Target, deazaflavin-dependent nitroreductase from Actinomycetes: MVLPERLARFNRVVTNRVTKPFADKLPGFGVIVHRGRKSGREFRTPLNVFRTDDGFVVALTYGPDADWVRNVRAAGEAEVITRGRKYRVRDPELVHDESRRPMPPGVRQFLGLVGVTDFLVLKRE

Starting minibinder: SLFGEFYDAAIEALKKGTDKAFKEAEKAFKKLEREMPDKNSDEFKLAKWMYEQVMEQWKKKLAQ

Modelled complex:
């Protein structure tokens, strides 16, 4: 059976790739602070973010039309609070990618089964 | 490994879509959560994030 061997390699790759030097590239709990388009009120939405070299990526498991996504895109900026730090982010980019290339390989397979193909890419200032 | 067992069960649950398969994924995650000593490890964080997505899919199916 090929599947158990492939999963064993996946486990080793994921674990080894995320030890000390790359630990911050996996999803972590975070909060995005955004403003309502009509109300102007500040909202805080808990989410999991993947760190990139120049910012963050969020897999849009509730789709690209979620209120927080629309608010961030309308404002062009937001704040991300994660791992005890606050980051100002800008230039939100909605990415549709059926190969899920914004994500690590094992995460791509998983998200494929969940049906996620949309991502919000955020640049850290 | 604990992560591998969970990952297998999670993938199977998403492929099959049956209550039995989702319950096996839940059981595998609860074993991982009980037995993995470092809840701050990247391995645990990834497993928990995946588990949340699996349970959301199960909830959606039950609502249909």

None of these binders has been made or assayed, so every structure and outcome here is a computed prediction.

## Variant 1

Q: What does S1A, in the loop at the binder's N-terminus, do to predicted binding?

A: It stays about the same. Neither serine nor alanine keeps a hold on the target. The pose shifts and binder Q57 loses its packing against target V114, with no evident cost. The starting design remains the baseline, the design on which each variant is built and judged.

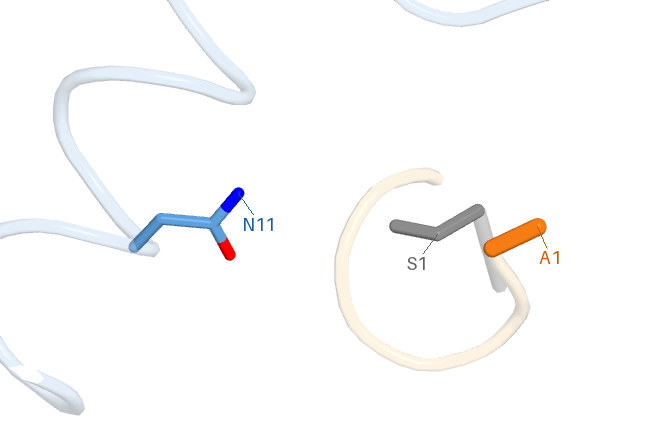
S1A is shown with target N11, with the old side chain in gray, the new one in orange and the target in blue. Throughout, dashed lines are the polar contacts of just the one model drawn; the text goes by what most predictions agree on, which may be fewer bonds.

## Variant 2

Q: How does the charge reversal K45E, in binder helix 3, fare?

A: It ranks higher. Binder K45 sits close to target R83, putting two positive charges together, whereas E45 only grazes target F29. With so little new contact, the gain probably comes from relieving repulsion. K45E joins the baseline.

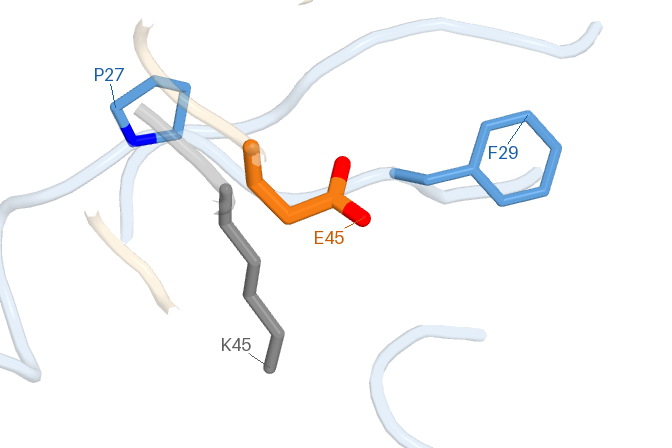
K45E appears with target P27 and F29.

## Variant 3

Q: What happens when W49I puts an aliphatic side chain in place of an aromatic one in helix 3?

A: Predicted binding is much weaker. Binder W49 rests against target N48, F50, V107 and L111, spanning strand and helix residues. With isoleucine, the binder has no reliable placement, plausibly because the smaller side chain cannot cover both surfaces. W49 stays.

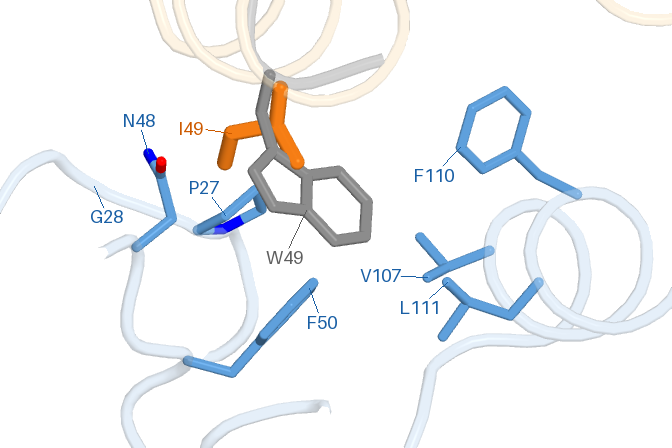
W49I is overlaid on the baseline pose among target residues including N48, F50, V107 and L111.

## Variant 4

Q: Is Y7S/K15F, in helix 1, expected to help or hurt?

A: It is expected to hurt badly. Binder Y7 hydrogen-bonds to target Q109 and the backbone of G106, while binder K15 lies against target L113. The variant cannot be placed with confidence and is dropped. Serine may be too short to make tyrosine's bonds, but either mutation could be responsible.

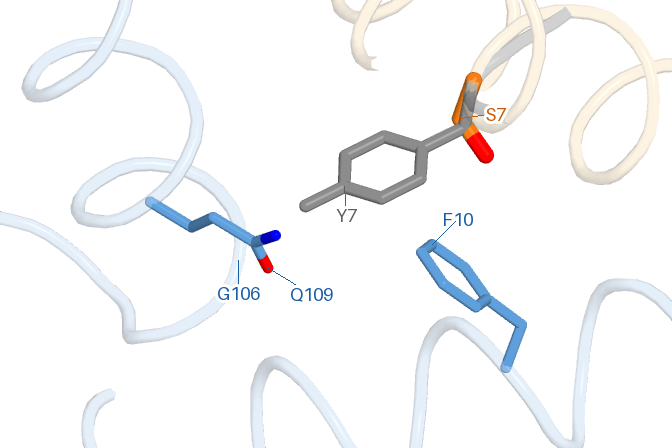
Y7S is superimposed on the baseline pose with target F10, G106 and Q109.

## Variant 5

Q: Where does M50P, in helix 3, rank?

A: Far lower, so it is discarded. Binder M50 contacts target F110, but the proline variant has no dependable bound structure. Proline lacks the backbone NH that a helix uses for hydrogen bonding, so it may distort helix 3 as well as removing methionine's packing.

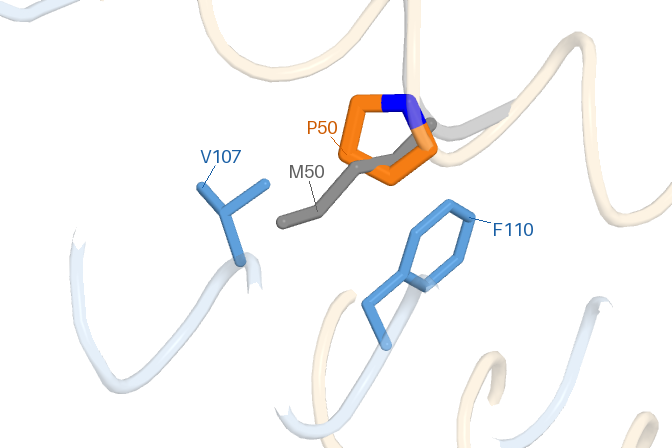
M50P is laid onto the baseline pose beside target V107 and F110.

## Variant 6

Q: And what about M50L at the same position?

A: This variant is expected to be a weaker binder. Leucine touches target F110 just as methionine does, so the contacts alone do not explain the loss. Perhaps the flexible, unbranched methionine fits the ring more closely. The baseline keeps M50.

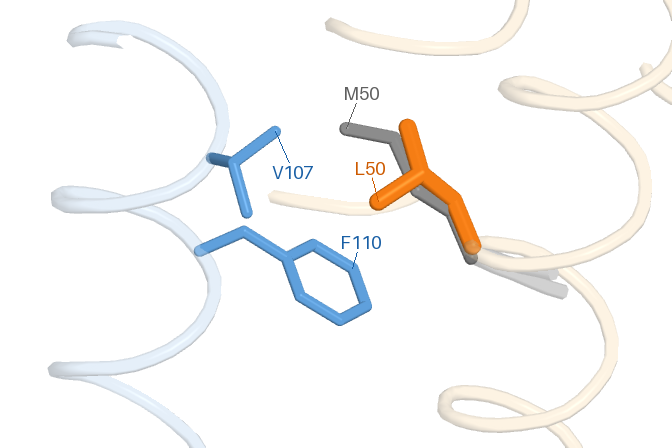
M50L is drawn with target V107 and F110.

## Variant 7

Q: What follows from I11M/W49D, which changes helices 1 and 3 together?

A: Predicted binding weakens sharply, and neither mutation is kept. Binder I11 normally meets target Q109, F110 and L113, and binder W49 covers a largely hydrophobic patch. No convincing complex emerges for the pair. A charged aspartate facing that patch is a likely problem, although the effect of I11M cannot be separated out.

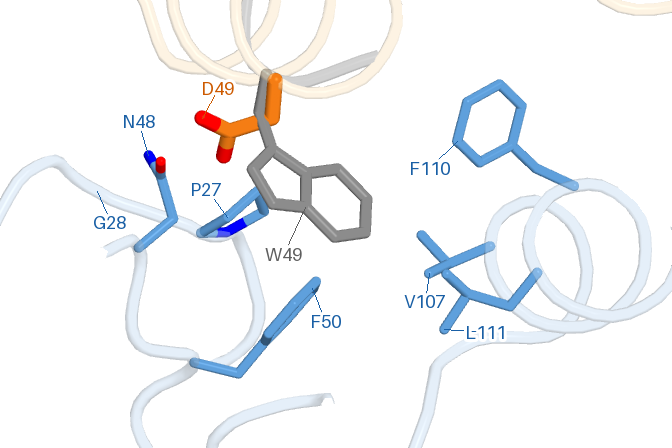
W49D, overlaid on the baseline pose, is shown with target residues including N48, F50, V107 and L111.

## Variant 8

Q: How does L14E/L46I, also in helices 1 and 3, compare with the baseline?

A: It ranks much lower. In the baseline, binder L14 nestles among target F110, L113 and V114, and binder L46 touches target P27. The variant's position on the target is uncertain. Burying glutamate among nonpolar groups is probably costly, and isoleucine's different branching may contribute too. Both leucines stay.

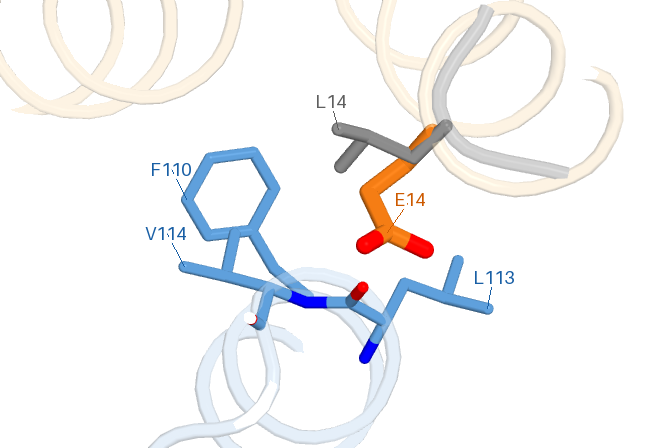
L14E is placed on the baseline pose with target F110, L113 and V114.

## Variant 9

Q: What is the effect of A10F, which enlarges a side chain in helix 1?

A: It is expected to hurt considerably and is set aside. Binder A10 only brushes target F110, and phenylalanine leaves the binder without a credible pose. A light contact need not mean spare room: the ring may collide with the target or crowd the binder's own helices.

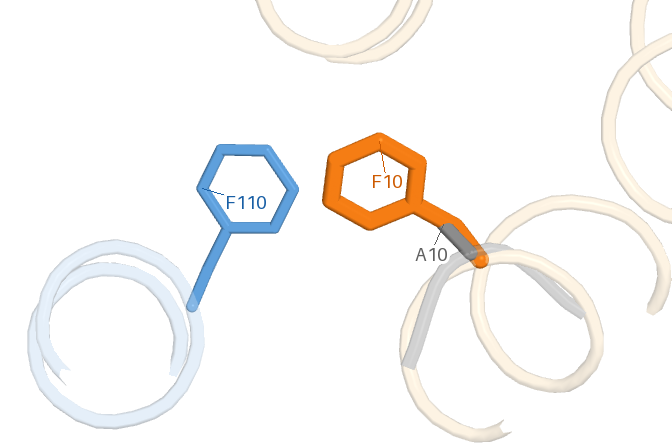
A10F is superimposed on the baseline pose next to target F110.

## Variant 10

Q: How does W49H, exchanging one aromatic side chain for another in helix 3, turn out?

A: The variant is expected to be a far weaker binder. It has no trustworthy pose to replace the one in which W49 meets target N48, F50, V107 and L111. Histidine is smaller and more polar. Together with isoleucine and aspartate, it suggests that this site needs tryptophan's broad hydrophobic face, which the baseline retains.

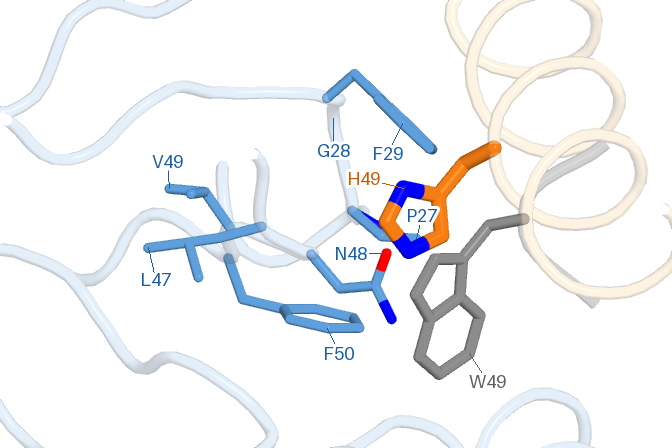
W49H is shown with target residues including P27, F29, N48 and F50.

## Variant 11

Q: What does D42E/F44Y, in helix 3, do to the ranking?

A: The pair ranks higher and enters the baseline alongside K45E. Like aspartate, binder E42 contacts target L26 and forms a salt bridge with target R83. Neither aromatic residue at binder position 44 steadily touches the target. However, the pose shifts and binder E45 gains a hydrogen bond to the backbone of target F29. That bond may explain the gain, but neither mutation can be credited alone.

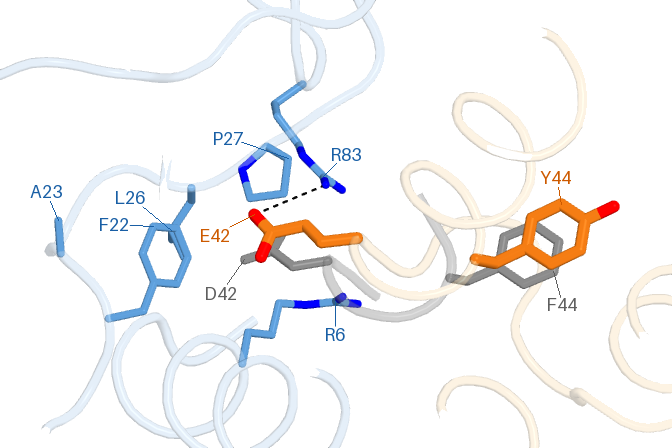
D42E/F44Y appears with target residues including F22, L26, P27 and R83.

## Variant 12

Q: What comes of I11F/M50F, adding a ring to each of helices 1 and 3?

A: Predicted binding is far weaker, and the pair is rejected. Binder I11 and M50 both lean on target F110, with I11 also reaching target Q109 and L113. The variant finds no well-defined binding arrangement. One or both rigid rings may overcrowd the space around F110.

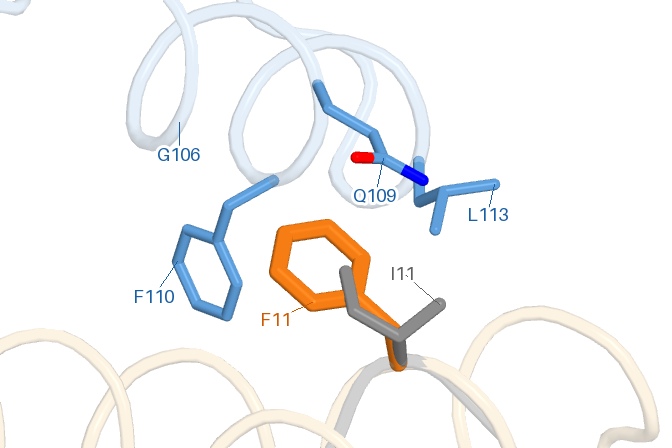
I11F is overlaid on the baseline pose with target G106, Q109, F110 and L113.

## Variant 13

Q: How does K15M, which removes a charge from helix 1, perform?

A: It ranks far below the baseline. Binder K15 lies along target L113, and with methionine the complex is no longer modelled reliably. The contacts do not explain this, since methionine should also suit a leucine neighbor. Lysine's charge may matter in some other way, and K15 stays.

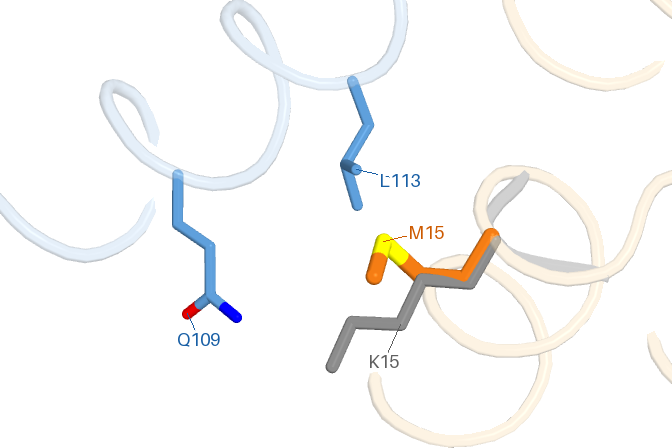
K15M is laid onto the baseline pose near target Q109 and L113.

## Variant 14

Q: What does Q53L, a polar-to-nonpolar mutation in helix 3, do?

A: Predicted binding is much stronger. Both side chains sit against target T61 and F110, but leucine probably suits this spot because it has no amide to strip of water. The pose also shifts: binder Y7 gains packing with target G106, binder L46 reaches target F50, and binder E56 hydrogen-bonds to target Y62. Q53L is carried forward.

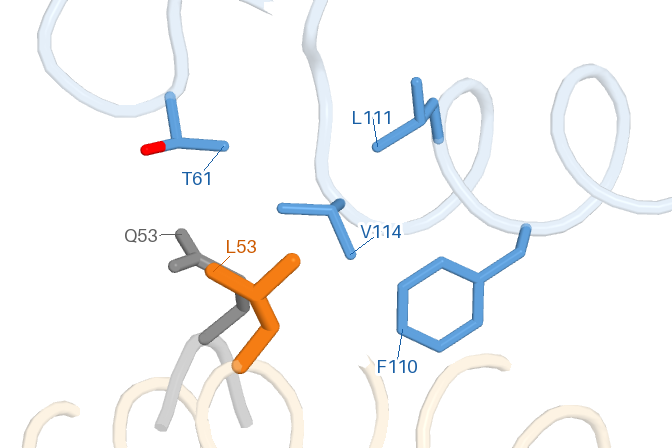
Q53L is drawn with target T61, F110, L111 and V114.

## Variant 15

Q: What results when E42D/L53M revisits two positions in helix 3?

A: The combination is expected to hurt a great deal. Binder D42 keeps target L26 and forms a salt bridge with R83, but loses P27. Binder M53 adds target L111 to T61 and F110. Elsewhere, binder E45 loses both its hydrogen bond to target F29 and its salt bridge to R83, and binder L46 leaves target F50. These losses seem to outweigh the new contacts, though neither mutation is isolated. E42 and L53 remain.

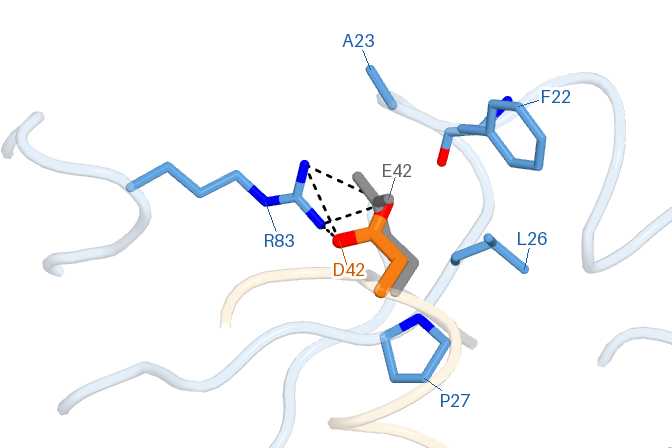
E42D is shown with target F22, A23, L26, P27 and R83.

## Variant 16

Q: Where does L14H, in helix 1, stand against the baseline?

A: It ranks much lower and is not adopted. Binder L14 fits against target F110, L113 and V114, whereas the histidine variant cannot be positioned with any certainty. As the variant containing L14E also suggests, this hydrophobic patch appears to tolerate polar groups poorly.

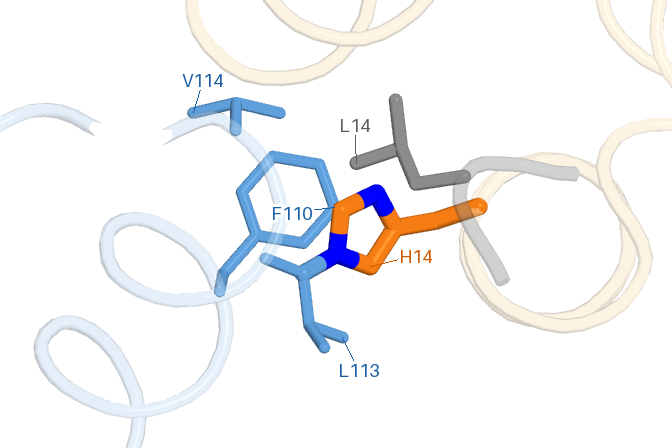
L14H appears with target F110, L113 and V114.

## What the target favors

The best design overall carries D42E/F44Y/K45E/Q53L and ranks far higher than the start, with a confidently predicted interface: SLFGEFYDAAIEALKKGTDKAFKEAEKAFKKLEREMPDKNSEEYELAKWMYELVMEQWKKKLAQ

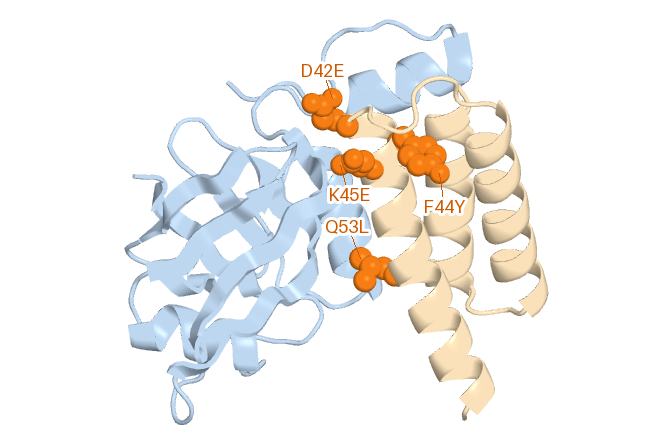
The final complex shows the target in pale blue and the binder in pale orange, with the D42E/F44Y/K45E/Q53L side chains as orange spheres.

The predictions favor a closely fitted hydrophobic center. Binder I11, L14, M50, L53 and V54 gather around target F110, while binder W49 and L46 link target F50 on a strand with V107 on the helix. Single mutations support tryptophan at binder position 49, methionine at 50, leucine at 14 and 53, a small alanine at 10 and, for less clear reasons, lysine at 15.

Around that center, the models favor matched polar groups. Binder E45 complements target R83 and bonds to the F29 backbone. Binder Y7 bonds to target G106 and Q109, binder E56 bonds to target Y62, and binder E42 rests on target L26 and P27, although the individual value of these three is not isolated.

The predictions argue against a positive charge beside target R83, a smaller residue at binder position 49, polar groups at 14 or 53, proline within helix 3, and extra aromatic bulk around target F110.